Side-chain swaps in an antibody Fv against a bacterial carrier domain

The target was a carrier domain-containing protein from Pseudoalteromonas luteoviolacea.

Target sequence: MKDIEQTVLALCQEILNLESVSLQDDFFDIGGDSLSAIKLLSRTDALYGEDALTADALFEDGRLGAVAEFITQNQTATA

Starting Fv, numbered sequentially along each chain: VH: DVQLQESGPGLVKPSQSLSLTCSVTGYSIDDVKFESWIRQFPGNKLEWMGYITASGYIRFNPSLKSRFSITRDTSKNQFFLKLNSVTTEDTATYYCTRDAGPFLTDEFWGQGTSVTVSS VL: DIQLTQTTSSLSASLGDRVTISCRASQDTFSFLNWYQQKPDGTVKLLIYYAKDLQSGVPSRFTASGSGRDYSLAISNLEQEDIATYFCQQFLIFYQTFGGGTKLEIK

The predicted pose of the binder on its target:
Amino acid sequence: MKDIEQTVLALCQEILNLESVSLQDDFFDIGGDSLSAIKLLSRTDALYGEDALTADALFEDGRLGAVAEFITQNQTATA
Amino acid sequence: DVQLQESGPGLVKPSQSLSLTCSVTGYSIDDVKFESWIRQFPGNKLEWMGYITASGYIRFNPSLKSRFSITRDTSKNQFFLKLNSVTTEDTATYYCTRDAGPFLTDEFWGQGTSVTVSS
Amino acid sequence: DIQLTQTTSSLSASLGDRVTISCRASQDTFSFLNWYQQKPDGTVKLLIYYAKDLQSGVPSRFTASGSGRDYSLAISNLEQEDIATYFCQQFLIFYQTFGGGTKLEIK
Repeated sequence: MKDIEQTVLALCQEILNLESVSLQDDFFDIGGDSLSAIKLLSRTDALYGEDALTADALFEDGRLGAVAEFITQNQTATA
Repeated sequence: DVQLQESGPGLVKPSQSLSLTCSVTGYSIDDVKFESWIRQFPGNKLEWMGYITASGYIRFNPSLKSRFSITRDTSKNQFFLKLNSVTTEDTATYYCTRDAGPFLTDEFWGQGTSVTVSS
Repeated sequence: DIQLTQTTSSLSASLGDRVTISCRASQDTFSFLNWYQQKPDGTVKLLIYYAKDLQSGVPSRFTASGSGRDYSLAISNLEQEDIATYFCQQFLIFYQTFGGGTKLEIK
């Protein structure tokens, strides 16, 4: 079964070059910046469709659990 | 009222360390996204020095490398700059700032403190 | 490094005028660009974030536009309180940089 939470964690580890991350971490607290945010949005667009995660959403609440929840809600709302 | 106030010595000798304090009222430093130091050289050029995030992650201007550090004391509601091995080129007005978020969209600046590095 | 150039270092205008201040980046900043006002007493405040969005409490006579590498700040109906130096700032990367500033004087 797809696990959006696990995918978000893996993408953030890769993009930010971190050994581990958790759902309680905020993307910008652990080293994210605007450029890495663009990279994350590009990856989530490719995986879950255009605007599955938006810049507004990420900048408003960068907790990785909240990011996964936003994507999940967009999958069910647009489908 | 939100206020950030820089304090510290106005004169520092070359090769010594510069230490500045940002004292905060009107919010808790535990509650903001991050705090930063920015300096303004004679001639008005602004330089971002670095920030510390709510979780303690630090980013700094590569030109400062190991000379710059930023720390916090939440019990005093203060955060600090330390700049090692100063030269006359470090003469500037130093500002502390905070960002309540989203990222760099709600940044508030202190009044600034003038620091001269001379022998 | 992302360099920001404000080619006009100072300008003079009359009360009630409209002025435009330019900022050119060495590369696309994807609208991750802010504008700041520094008053003569040294007080700095954020005016515009995300290239075009007004910060709370900023008068609507301030407007901003641009994308890619070219950004501008416009001030209409100039008032005495608008005497200041205006800086652009990029925050595309964590390593933030500022333009050299444009000093506005009212003649």

Every structure and binding effect described here was predicted by computation, not measured.

The first trial made the swap heavy F103W in CDR-H3, where the phenylalanine had rested against target F28, D33 and F59. The swap was expected to leave affinity about the same, and the starting design remained the baseline. Tryptophan kept only target F59, and light Y50 lost its contact with that residue. The larger ring appeared to be tolerated without adding anything.

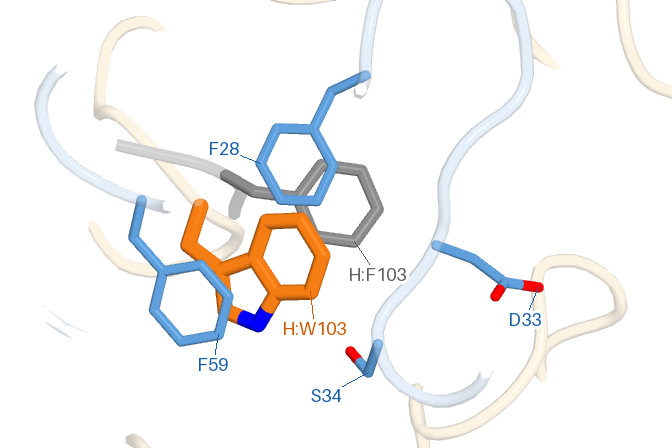
Heavy F103W, with the old side chain in gray, the new one in orange, and target F28, D33, S34 and F59 in blue. Dashes in these pictures mark polar contacts in a single prediction; some don't hold up in repeat predictions, and the text doesn't count them.

The second trial combined light F32L and L92N. Light F32 had touched target S34, I38 and F59, while light L92 had lain against target S34 and L35, bonding to them backbone to backbone. The pair was predicted to compromise affinity severely and was dropped. No reliable pose emerged. Losing an aromatic face or making a hydrophobic contact polar could each have been responsible.

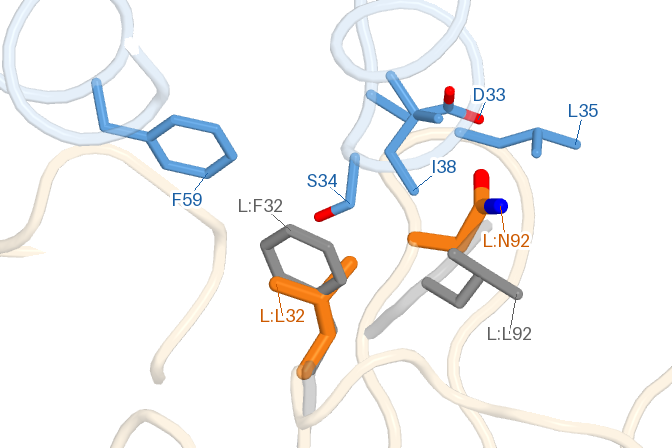
Light F32L and L92N, laid onto the earlier pose, with target D33, S34, L35, I38 and F59.

The third trial paired heavy S55L, at a serine that had grazed target D29, with light F32M, at the ring lying against target S34, I38 and F59. Following these swaps, the target was predicted to be bound worse than by the baseline, which stood. The variant could not be placed with confidence. Flexible methionine may have been a poor substitute for a flat ring, although its effect was not isolated.

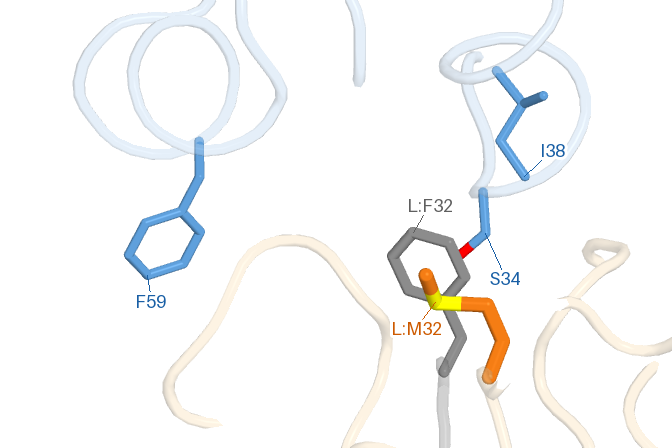
Light F32M beside target S34, I38 and F59.

The fourth trial introduced heavy K33R and F103Y. The CDR-H1 lysine had formed a salt bridge with target D26, and the phenylalanine had touched target F28, D33 and F59. After these swaps, the binder was predicted to bind tighter, and both entered the baseline. Arginine traded the salt bridge for contact with target F28 and a hydrogen bond to the backbone of target F59. Tyrosine stayed on target F59 and hydrogen-bonded to target D56. Heavy L104 took up the old phenylalanine's partners, while heavy P102 and light Y50 eased away from target F59. The new polar bonds and repacking probably helped, but neither swap could be credited alone.

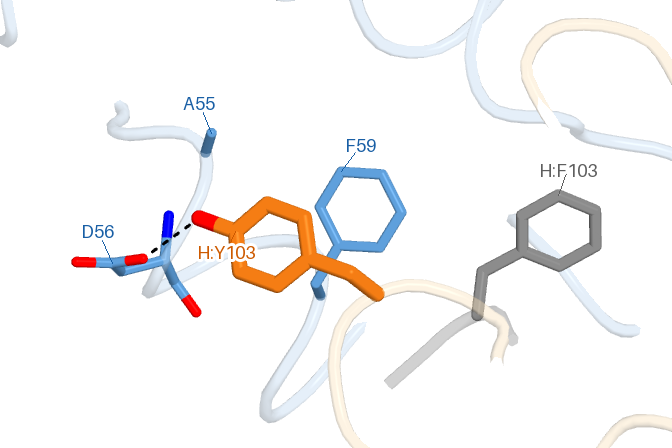
Heavy F103Y, with the old binder laid onto the new pose, beside target A55, D56 and F59.

The fifth trial tested heavy Y103R, replacing the tyrosine that engaged target D56 and F59. Of the baseline and the variant, the better predicted binder was the baseline. Arginine lay along target F59 and E60 and bonded to the former's backbone, but the bond to target D56 disappeared. Heavy R33 and L104 also lost target F28, though heavy P102 gained it. Even among acidic neighbors, this position seemed to prefer a ring to a positive charge.

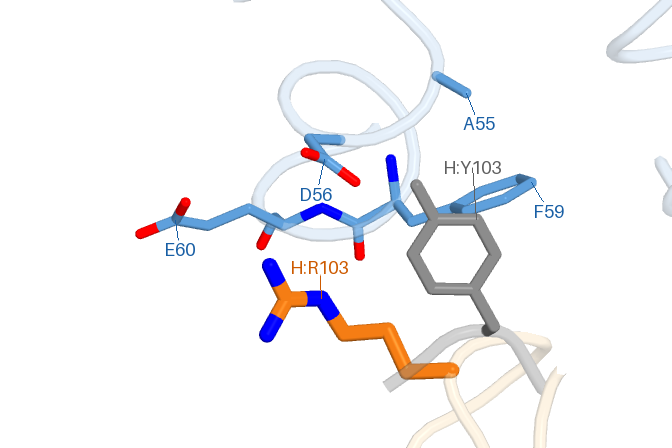
Heavy Y103R among target A55, D56, F59 and E60.

The sixth trial made heavy Y57F and Y103F. The former tyrosine, in CDR-H2, had covered target I30 and G31, and the latter had engaged target D56 and F59. Together the swaps were expected to lower affinity, and neither was kept. Both rings held their packing, and heavy F57 added target D29, but the hydrogen bond to target D56 was gone. That suggested a role for the heavy Y103 hydroxyl, without excluding one for the other.

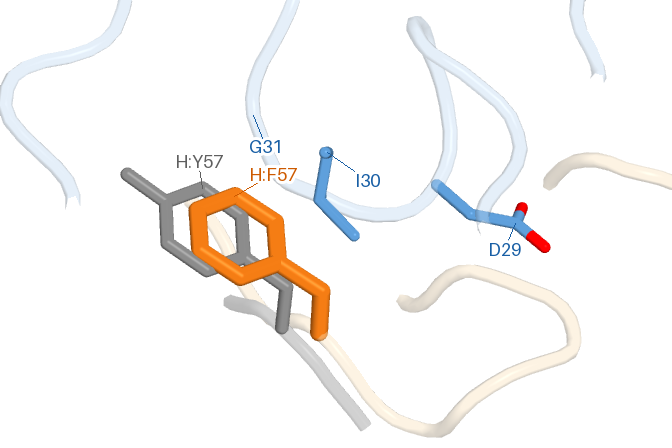
Heavy Y57F beside target D29, I30 and G31.

The seventh trial joined heavy L104F to light F32Y. The leucine had contacted target F28, D33 and F59, and the phenylalanine target S34, I38 and F59. The combination compromised predicted affinity and was set aside. Both new residues kept the same partners, but heavy T53 lost its hydrogen bond to the backbone of target D29. Added bulk may have shifted the fit.

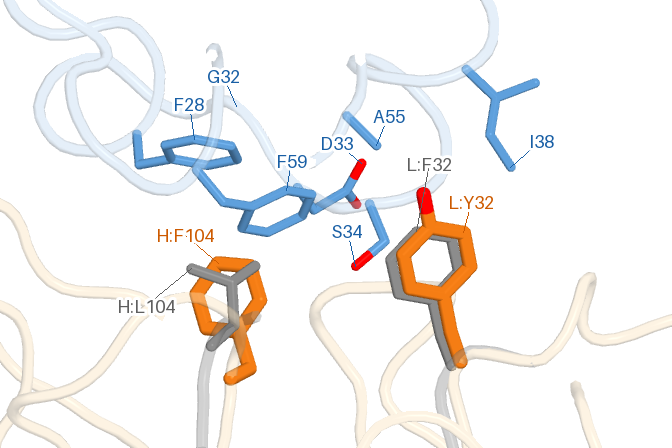
Heavy L104F and light F32Y with target F28, D33, S34, I38 and F59.

The eighth trial made light D53R in CDR-L2, where the aspartate had no lasting contact with the target. Following this swap, the target was predicted to be bound better than by the baseline, and the arginine was carried forward. It formed a salt bridge with target D56. Reversing the charge and lengthening the side chain probably turned an idle position into a complement for this acidic patch.

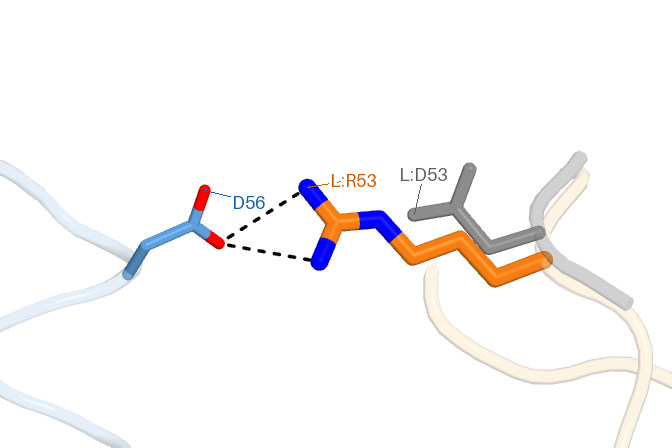
Light D53R beside target D56.

The ninth trial combined heavy P102G with light F94P. The proline had only brushed target F59 and E60, while the backbone of light F94 had hydrogen-bonded to target D33. After these swaps, the binder was predicted to bind far more loosely, and the baseline stood. Light P94 touched target D33 without the bond, light L92 lost its backbone bond to target S34, and light I93 left target L35. New salt bridges from heavy R33 and R59 to target D26 and D33, respectively, did not compensate. Proline lacks an amide hydrogen and plausibly disrupted CDR-L3, though the glycine may have contributed.

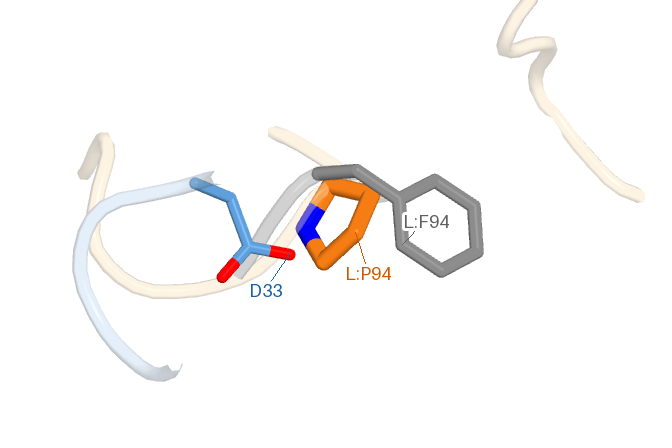
Light F94P beside target D33.

The tenth trial made heavy G56E and D106L, at positions that had not consistently touched the target. Of the baseline and the variant, neither was predicted to be the better binder, so the baseline stayed. The new side chains also remained clear of the target, which probably explained the tolerance despite some shifted contacts elsewhere.

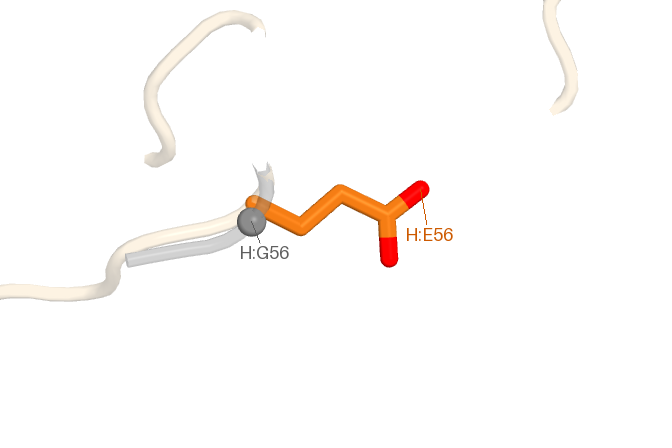
Heavy G56E, with no target residue near enough to be drawn.

The eleventh trial paired heavy T53L with light L92W. The threonine had touched target D29 and hydrogen-bonded to its backbone and side chain, and the leucine had held target S34 and L35. The swaps were expected to lower affinity greatly and were discarded. Without a dependable pose the cause stayed uncertain, but loss of the threonine hydroxyl and crowding by tryptophan were both plausible.

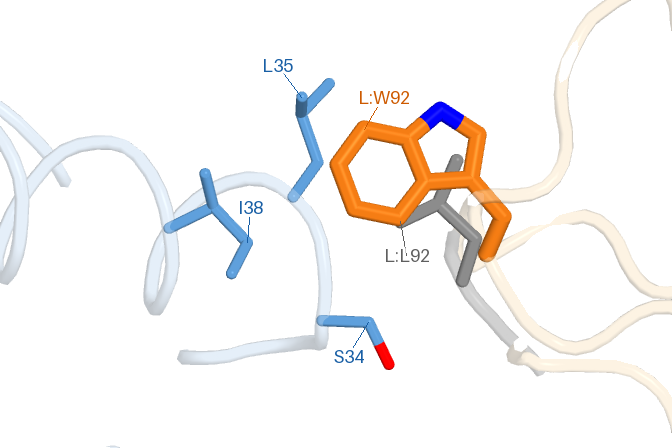
Light L92W with target S34, L35 and I38.

The twelfth trial tested light I93T, at a CDR-L3 isoleucine resting on target L35. The swap spared predicted affinity but was not adopted. Threonine kept that contact, while heavy Y103 added packing against target A55 and D56 and heavy L104 left target D33. A smaller branched side chain apparently sufficed, even with a hydroxyl.

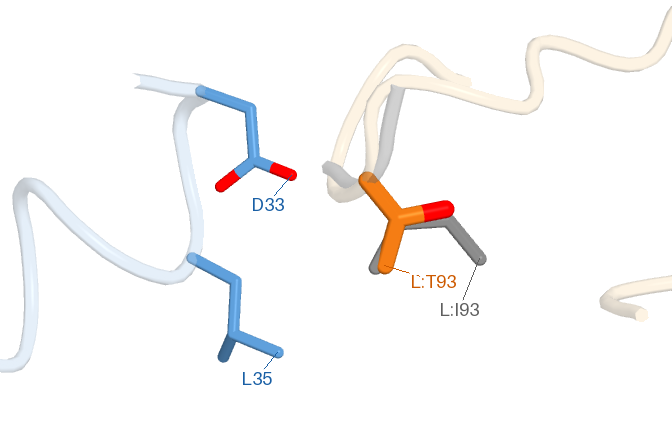
Light I93T beside target D33 and L35.

The thirteenth trial combined heavy A54L with light L92R. The alanine's backbone had bonded to target D29, and the leucine had held target S34 and L35. Following these swaps, the target was predicted to be bound far worse than by the baseline, which was retained. Heavy L54 made no stable contact, and light R92 kept only the backbone bond to target S34. Light I93 lost target L35, and light F94 and heavy L104 lost target D33. A charge in place of hydrophobic packing may have loosened CDR-L3, although the heavy swap also cost a bond.

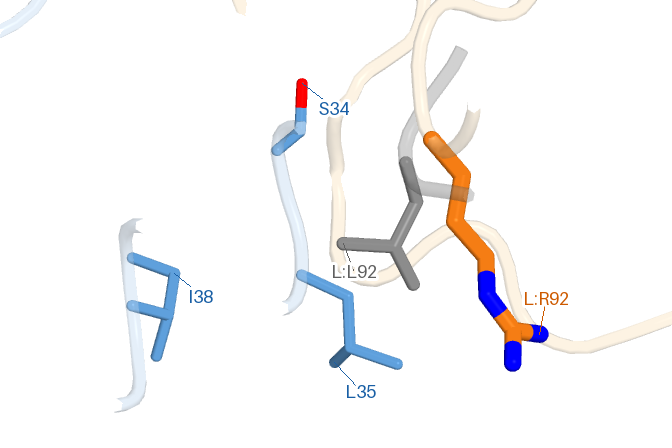
Light L92R with target S34, L35 and I38.

The fourteenth trial made light Y50W in CDR-L2, where the tyrosine had just skimmed target A55. After the swap, the binder was predicted to bind much more loosely, so tyrosine stayed. Tryptophan pressed against target A55, D56 and F59, and heavy P102 reached target E60, but heavy Y103 lost a hydrogen bond to the backbone of target D56. The larger ring may have intruded on a patch that CDR-H3 already served.

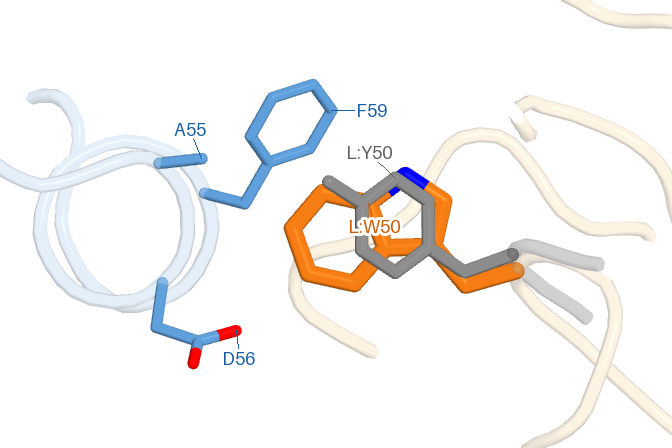
Light Y50W beside target A55, D56 and F59.

The fifteenth trial introduced heavy A54R and light F91D. The old residues had bonded through their backbones to target D29 and S34, respectively. Of the baseline and the variant, the better predicted binder was the variant, which became the baseline. Heavy R54 formed salt bridges with target D26 and D29, while light D91 preserved the backbone bond. Heavy R33, F34 and P102 gained contact with target D26, F28 and F59, respectively, though heavy T53 and S55 gave up bonds to the side chain of target D29. Charge pairing seemed the likeliest reason, but the arginine was never tested alone.

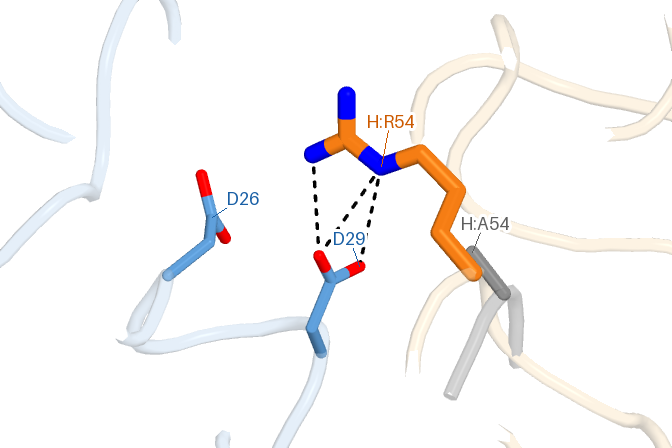
Heavy A54R beside target D26 and D29.

The sixteenth trial tested heavy P102G by itself, at a proline that by then lay against target S34 and F59. The swap was expected to lower affinity and was not kept. Glycine made no persistent contact, and heavy F34 lost target F28. Proline probably supplied both a packing surface and stiffness to CDR-H3.

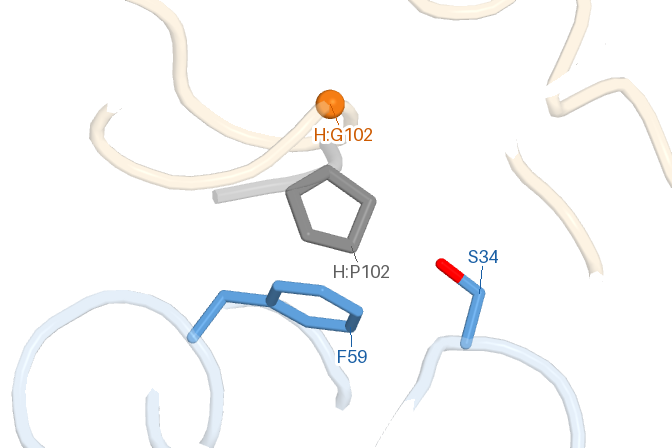
Heavy P102G beside target S34 and F59.

The best design came from the fifteenth trial and carried heavy K33R, A54R and F103Y with light D53R and F91D. It was predicted to bind far better than the starting Fv, through a confidently modelled interface.

Final sequence: VH: DVQLQESGPGLVKPSQSLSLTCSVTGYSIDDVRFESWIRQFPGNKLEWMGYITRSGYIRFNPSLKSRFSITRDTSKNQFFLKLNSVTTEDTATYYCTRDAGPYLTDEFWGQGTSVTVSS VL: DIQLTQTTSSLSASLGDRVTISCRASQDTFSFLNWYQQKPDGTVKLLIYYAKRLQSGVPSRFTASGSGRDYSLAISNLEQEDIATYFCQQDLIFYQTFGGGTKLEIK

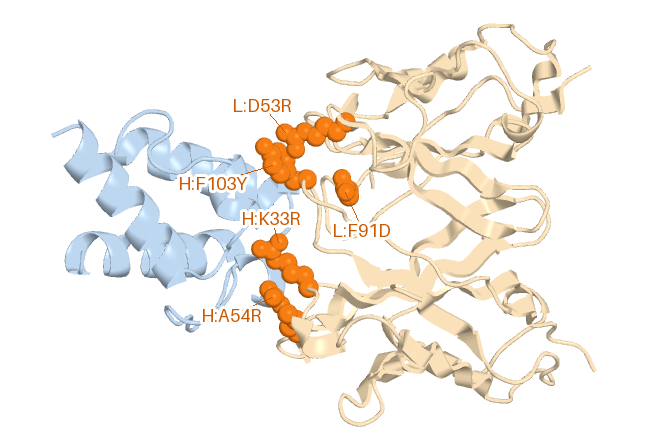
The final complex, with the target in pale blue, the binder in pale orange and the side chains that differ from the start as orange spheres.

Overall, the predictions favored a hydrophobic center bordered by positive charges directed at the target's aspartates. Arginines at heavy 33 and 54 served the patch formed by target D26 and D29, and one at light 53 reached target D56, the only gain traced to a single swap. Around target F59, the preferred residues were proline at heavy 102, an aromatic ring at heavy 103 (ideally tyrosine, for its bond to target D56), leucine at heavy 104 and phenylalanine at light 32. Target D33, S34 and L35 were held by the CDR-L3 backbone, with leucine favored at light 92. Small hydroxyl side chains at heavy 53 and 55 bonded to the backbone of target D29. Rings at heavy 57 and light 30 covered target I30 and I38, and heavy R59 bonded to target G31, though light 30 and heavy 59 were never varied.

The predictions argued against glycine at heavy 102, arginine at heavy 103 and tryptophan at light 50. They also disfavored proline at light 94 and the replacements tried for light F32 and L92, although that evidence came only from paired swaps. Heavy 56 and 106 and light 93 tolerated the changes tried. Extra bulk alone brought no predicted gain, and the favored designs added well-placed polar bonds while preserving the central packing and the backbone bonds of CDR-L3.